Mutating a nanobody against an endospore appendage protein

The surface this nanobody covers is a patch of strands and adjoining loops on an endospore appendages core domain-containing protein from Bacillaceae. It is mostly threonine and alanine, with a pair of isoleucines and a little negative charge.

Target sequence: MCCNNSNCAPQAQLFQECISGNFLGTGTIVTVWSAAAGQYSQGTFSLFNSASSATNATGTINGATEIIAAPGSTVSQSVSTPTAFAITAATGDNGTYCITLYKRVLA

Starting nanobody: DVQLVESGGGLVQAGGSLRLSCAASGFTFSKYSMYWGRQAPGKGREWVSFISKSGLGPAYASSVKGRFTISRDNAKNTLYLQMNNLKPEDTALYYCAKVNWDGPYYSYSWGQGTQVTVSS

The predicted pose of the binder on its target:
């Protein structure tokens, strides 16, 4: 499970947030998530490209790091200081994404 | 200044092939994802193909998949589109585009285009 509606093991100094969604490709790069710098310390980005898709889907983290999922595949990557995630997929291709984020708060 | 100069267009008969080139200058080519788009007379722009900055995992519009191949040569700062088995509906102005990162969103810089005409 890449997303969680509640903390299964609460951390007094660390919060976990999960964001998931579907994508439907348009051929252009589409930002699906963003946050101000410093909002999150860590993030894991997962991209699932449906087996029904015709070609690869590309995820781009912070405008730089690329993850590429072939049809029917899931790829994931973790980065520090995540600020953005975007997806490029051919028109009509589809799949899902999941973003797991961590931030520290003073408790 | 970002410059994108397309070439390789022309008149070709249905079933034929053309190879388009996009010469890039004014930026570090290898750091940017690139697109081919096209615009037929009287129609809006249509996305054709995408290639990531690394050259891995190219993507194609369904109307061209299996017939067109996007590639890049980062040493020559050149983007290519190999077009095989051309059809009259492929007739359009073909242009390349540079993808710009303006965190957290993207914008595009477009070339002027090269005309491809496919006769039946």

All structures and outcomes here are predicted by a model, with no binding measured. Numbering runs sequentially along each chain, without an antibody scheme. Every mutation is in the binder, and each mutant is built from and compared with the incumbent, the best design so far.

1. Q: What do S52Y and K53A in CDR2 do together with Y105F in CDR3?
A: Predicted affinity is much lower. Binder S52 sits at the edge of target E66 and I68, while binder K53 lies against that glutamate. Tyrosine may be too bulky here, but the mutant has no reliable pose to check.

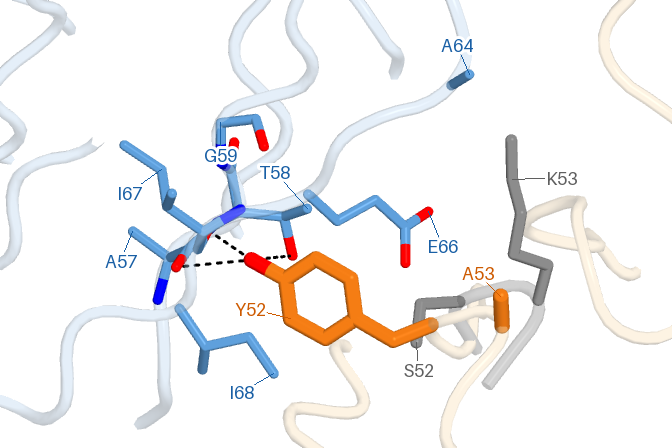
S52Y and K53A near target E66 and I68, with old side chains gray, new ones orange and target residues blue. The close-ups each come from a single predicted structure, whose polar contacts are dashed; the text goes by what most predictions agree on, which may be fewer bonds.

2. Q: How does the combination F50V, L56D, G57K and Y106D fare?
A: Computed binding drops sharply, and the model cannot place the mutant with confidence. In the incumbent, binder F50 and Y106 both cover target I29. Shrinking one and charging the other plausibly spoils that nonpolar contact, though the other mutations may contribute.

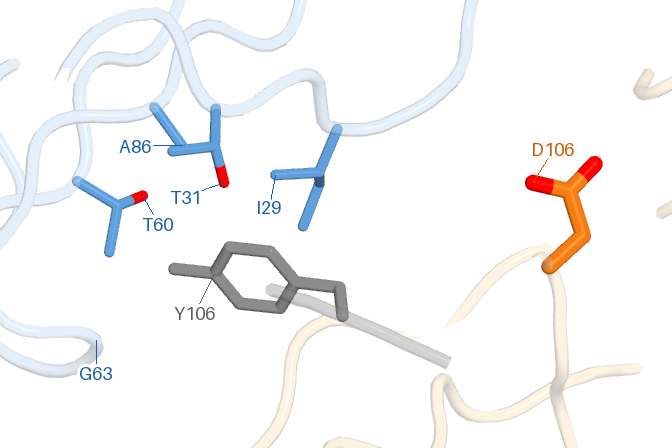
Y106D, overlaid on the earlier pose, near target I29 and A86.

3. Q: What about G57V with Y106K?
A: This mutant is far less likely to bind, by the model. Binder G57 only grazes target N56, T58 and I68, while binder Y106 rests on target I29 and A86. Lysine may suit those last two nonpolar residues poorly, but no dependable pose confirms it.

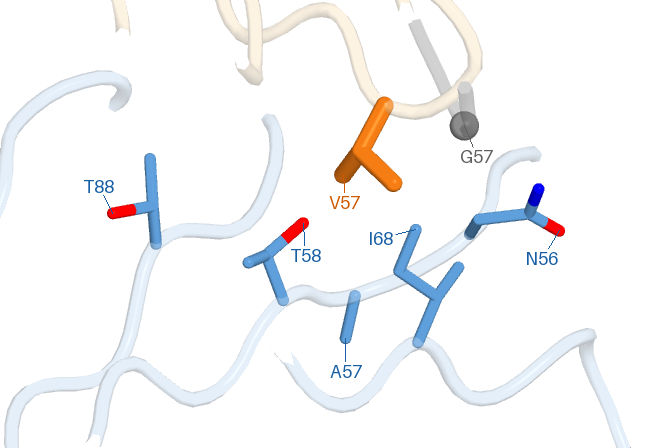
G57V beside target N56, T58 and I68.

4. Q: What follows from K53A, G57A and Y106P?
A: Predicted affinity is much higher, and this becomes the incumbent. Binder A57 now presses against target N56 and I68, and neighbouring binder L56 gains a backbone hydrogen bond to target N56. Binder A53 retains the backbone bond to target E66. Binder P106 still covers target I29 but leaves A86, while binder W101 shifts from target N62 and A84 onto I29 and T60. The compact proline may make room for the tryptophan, although no mutation is tested alone.

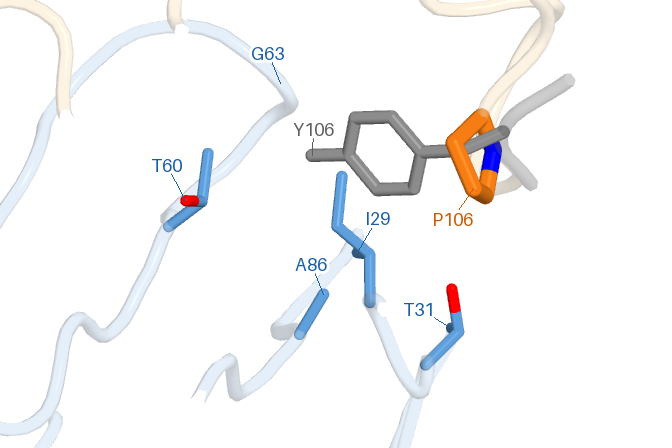
Y106P among target I29, T60 and A86.

5. Q: What happens with Y35R in CDR1 and F50L in CDR2?
A: Computed binding goes down steeply. Binder Y35 touches target I29 and hydrogen-bonds to the backbone of target G27 and I29, whereas arginine only skims that loop. Binder L50 keeps the contacts with target I29 and T88, so the visible loss is at position 35, though both mutations may matter.

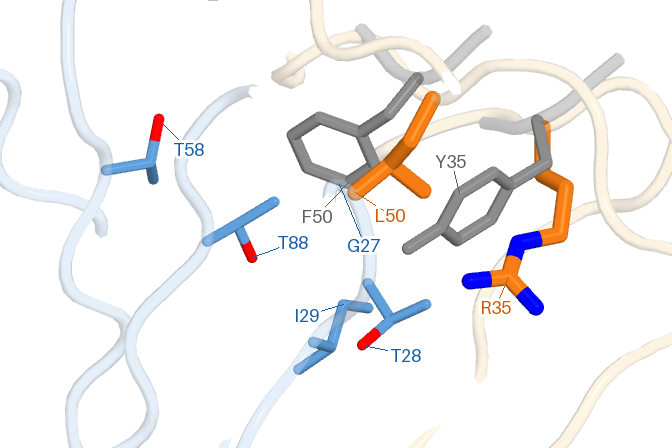
F50L and Y35R near target G27, I29 and T88.

6. Q: How does the model respond to S33R with A53H?
A: It predicts much lower affinity. Binder R33 forms a salt bridge with target E66 and reaches I29, T58 and T88, while binder H53 adds a hydrogen bond to the same glutamate. However, binder Y35 loses its bond to target I29, and binder F50 and L56 come off target I29 and I68, respectively. The larger side chains may displace more useful contacts.

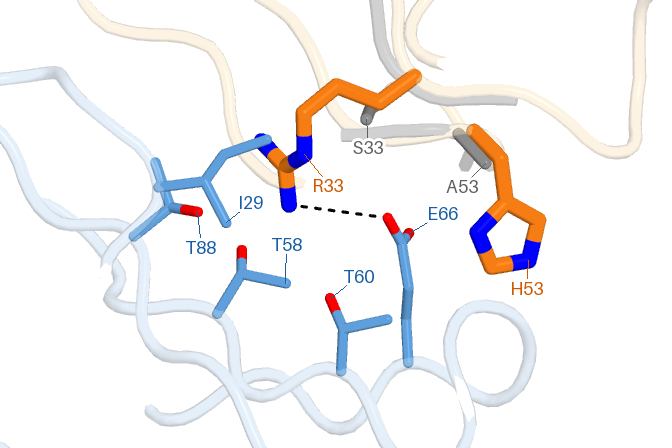
S33R and A53H with target I29, E66 and T88.

7. Q: Where do F50N, S52N, A57M and V99F lead?
A: The mutant is much less likely to bind, by the model, and its placement is uncertain. Binder F50 and V99 both touch target I29 in the incumbent. Asparagine may strip away nonpolar cover, while the larger residues at binder positions 57 and 99 may crowd the interface.

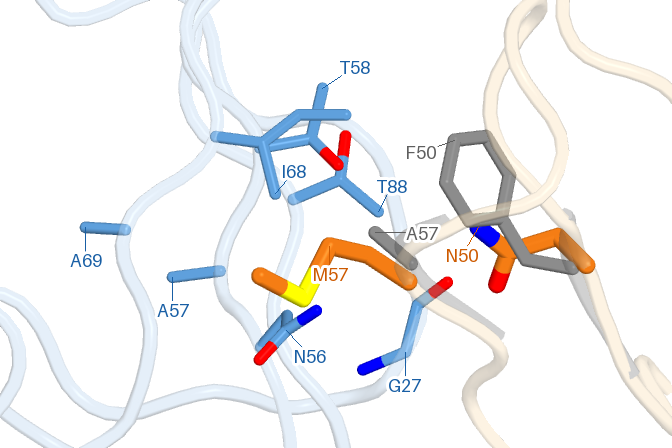
A57M and F50N, overlaid on the earlier pose, near target N56, I68 and T88.

8. Q: What is the effect of A53K with P58T?
A: Computed binding goes up, and both mutations are carried forward. The restored binder K53 lies along target E66, keeps the backbone bond to it and adds a hydrogen bond to the backbone of target A64. Its positive charge plausibly suits the glutamate. Binder T58 makes only glancing contacts, like the proline before it, so its share is unclear.

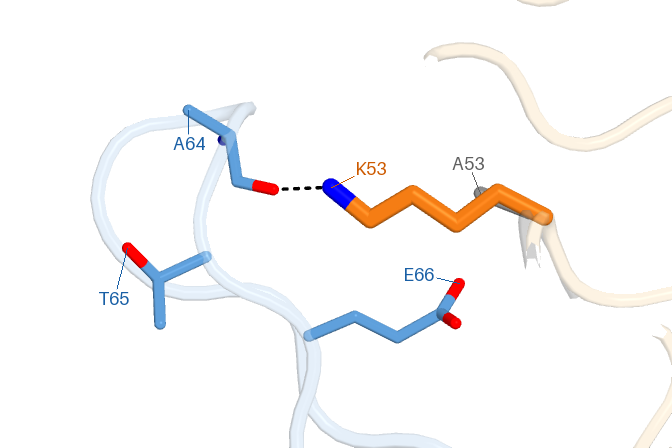
A53K beside target A64, T65 and E66.

9. Q: What do Y105H and P106Y do in CDR3?
A: Predicted affinity falls a long way. Binder position 105 loses its contact with target T31. Binder Y106 reaches target I29, G63 and A86, but binder W101 leaves target I29, T60 and A86, gaining a bond to the target's N62 backbone. The tyrosine may compete with the tryptophan for the same surface, outweighing contacts gained elsewhere.

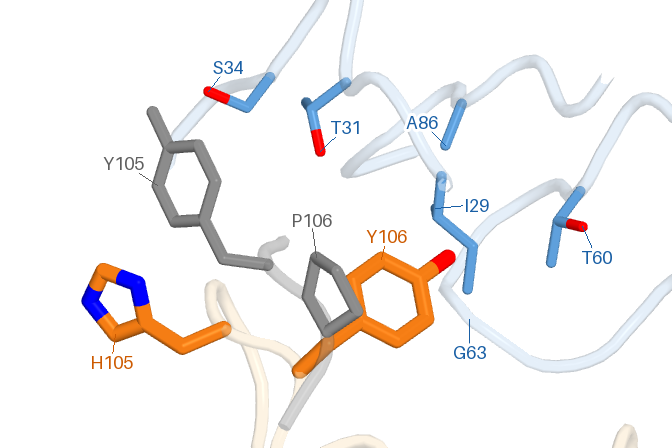
P106Y and Y105H near target I29, T31 and A86.

10. Q: How do Y35M, F50D and V99A compare with the incumbent?
A: Computed binding is far weaker, with no trustworthy pose. In the incumbent, binder Y35 and V99 touch target I29, and binder F50 touches target T88. Burying an aspartate and trimming the valine could both be costly, but the effects cannot be separated.

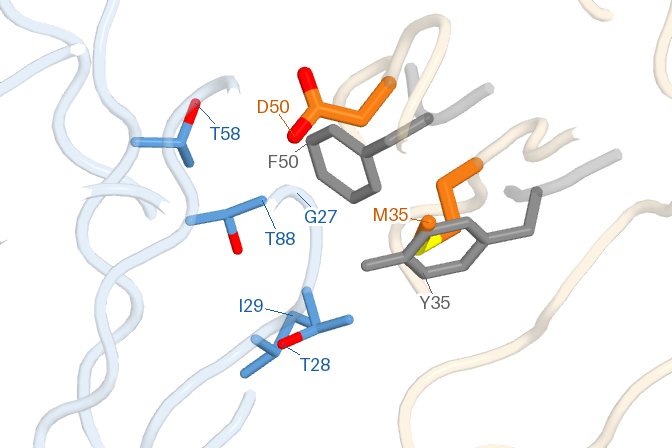
Y35M and F50D near target G27, I29 and T88.

11. Q: What comes of S52F, K53N and S54K?
A: By the model, binding is far less likely, and no clear pose emerges. The two binder serines sit just off target E66 and I68, where larger residues may not fit. Asparagine also lacks the reach and charge that binder K53 brings to target A64 and E66.

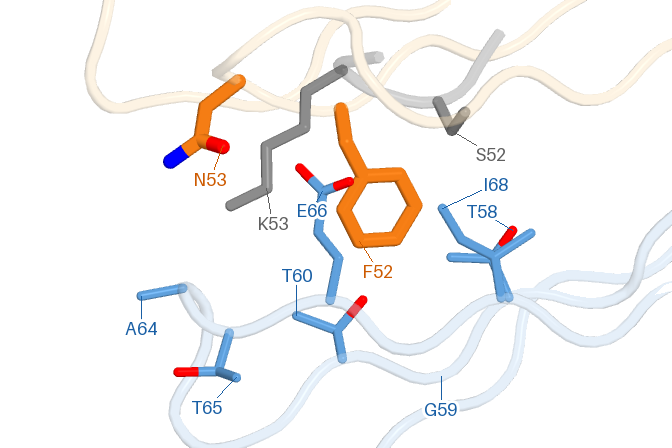
S52F and K53N beside target A64, E66 and I68.

12. Q: And F50H, S52Y, K53R and P104Q?
A: Predicted affinity is far lower. Binder P104 normally rests on target S34 and bonds through its backbone to target T31, an arrangement that flexible glutamine might loosen. With CDR2 also altered and the pose unresolved, the cause stays open.

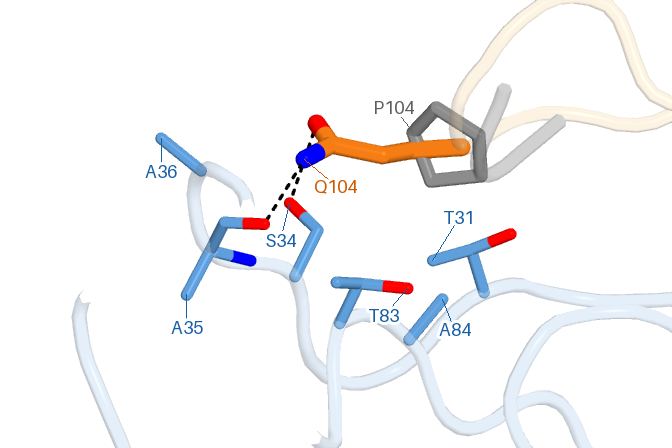
P104Q near target T31 and S34.

13. Q: What results from S33A, Y35M, A57G and Y105H?
A: Predicted affinity is higher, making this the incumbent. Binder M35 gives up tyrosine's hydrogen bonds but keeps a nonpolar contact with target I29, and binder H105 hydrogen-bonds to target T31. Binder A33 stays marginal, and binder G57 eases off target N56 and I68. Binder W47, F50 and A59 gain contacts with target T28, T58 and G27, respectively. Credit belongs to the set: Y35M and Y105H also appear in losing mutants, which suggests that the accompanying mutations matter.

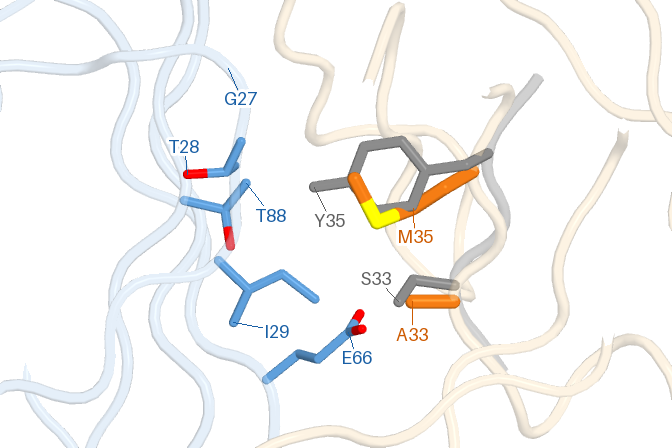
Y35M and S33A near target G27, I29 and E66.

14. Q: What changes with L56F and Y108L?
A: Computed binding goes down. Binder F56 keeps leucine's contacts with target N56 and I68. Binder L108 loses tyrosine's light touch on target I29, and binder M35 comes off it too. Thinner cover of that isoleucine may explain the decline, despite a new contact between binder W47 and target G27.

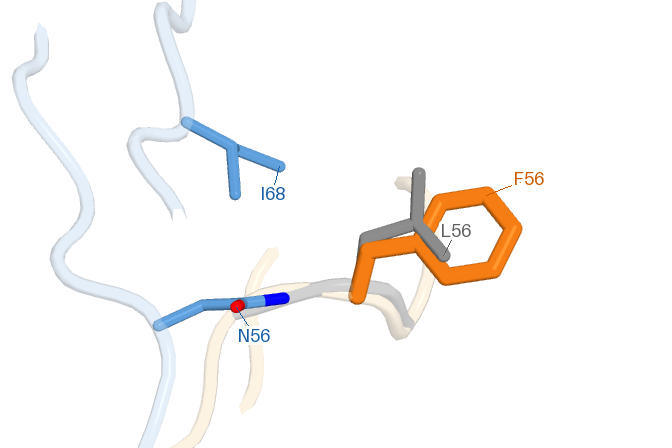
L56F beside target N56 and I68.

15. Q: How does CDR2 take F50L, S54H, G57Y and A59I?
A: The model finds this mutant much less likely to bind and cannot settle its position. In the incumbent, binder F50 spans target I29, T58 and T88, and binder A59 fits against target G27, A89 and A90. Removing the ring and enlarging three small residues probably upsets that fit.

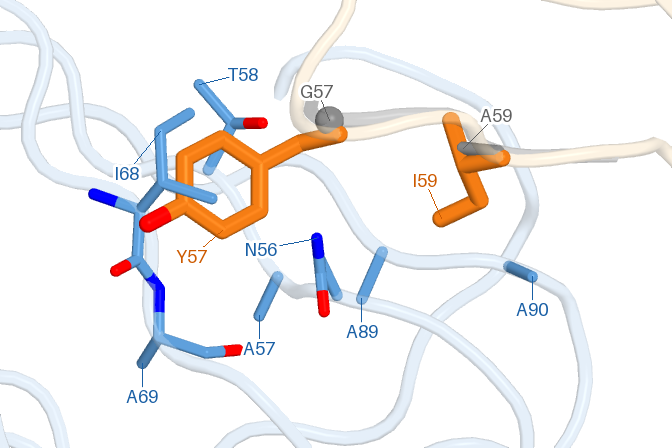
A59I and G57Y, overlaid on the earlier pose, near target N56, I68, A89 and A90.

16. Q: What do S52G and V99D bring?
A: Predicted affinity is much lower, and the pose is unreliable. Aspartate would put a charge where binder V99 meets target I29, which is probably unfavorable. Glycine may also loosen the binder's CDR2 near target E66.

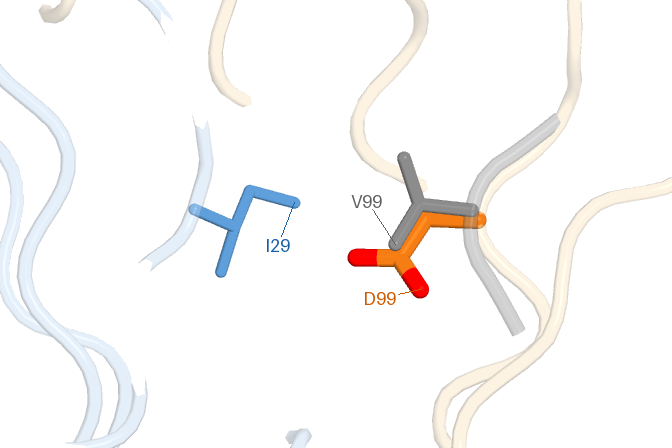
V99D, overlaid on the earlier pose, beside target I29.

The best design overall is mutant 13, with a confidently modelled interface and much higher predicted affinity than the start. It carries S33A, Y35M, P58T, Y105H and Y106P, while positions 53 and 57 are back to their original residues.

Final nanobody: DVQLVESGGGLVQAGGSLRLSCAASGFTFSKYAMMWGRQAPGKGREWVSFISKSGLGTAYASSVKGRFTISRDNAKNTLYLQMNNLKPEDTALYYCAKVNWDGPHPSYSWGQGTQVTVSS

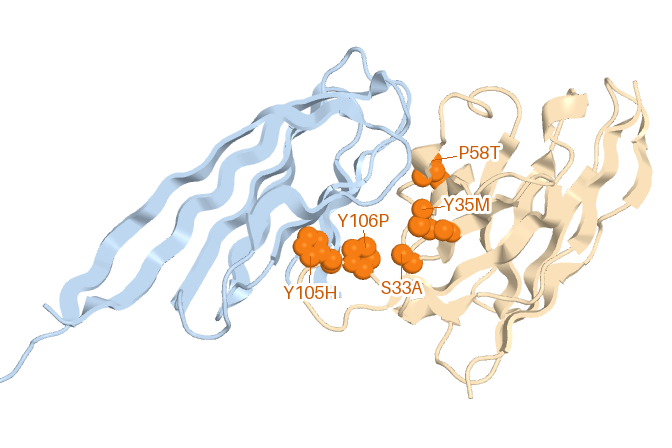
The final complex, with the target pale blue, the binder pale orange and side chains that differ from the start as orange spheres.

The predictions favor a binder that surrounds target I29 with nonpolar side chains, here binder M35, F50, V99, W101 and P106. A compact residue at binder position 106 appears to let W101 lie across target I29, T60 and A86.

Around this core, they favor polar contacts: binder K53 with target A64 and E66, the binder's L56 backbone with target N56, and binder H105 and the P104 backbone with target T31. The framework takes part too, with binder W47 on target T28, binder Y60, S62 and K65 bonding to target T91, and that lysine pairing with target D93.

The predictions argue against charges near target I29, bulk at binder positions 33, 57 and 59, and replacing binder F50, S52 or V99, although all of this is inferred from combined mutations. They favor keeping the nonpolar core intact over adding a salt bridge that disturbs it.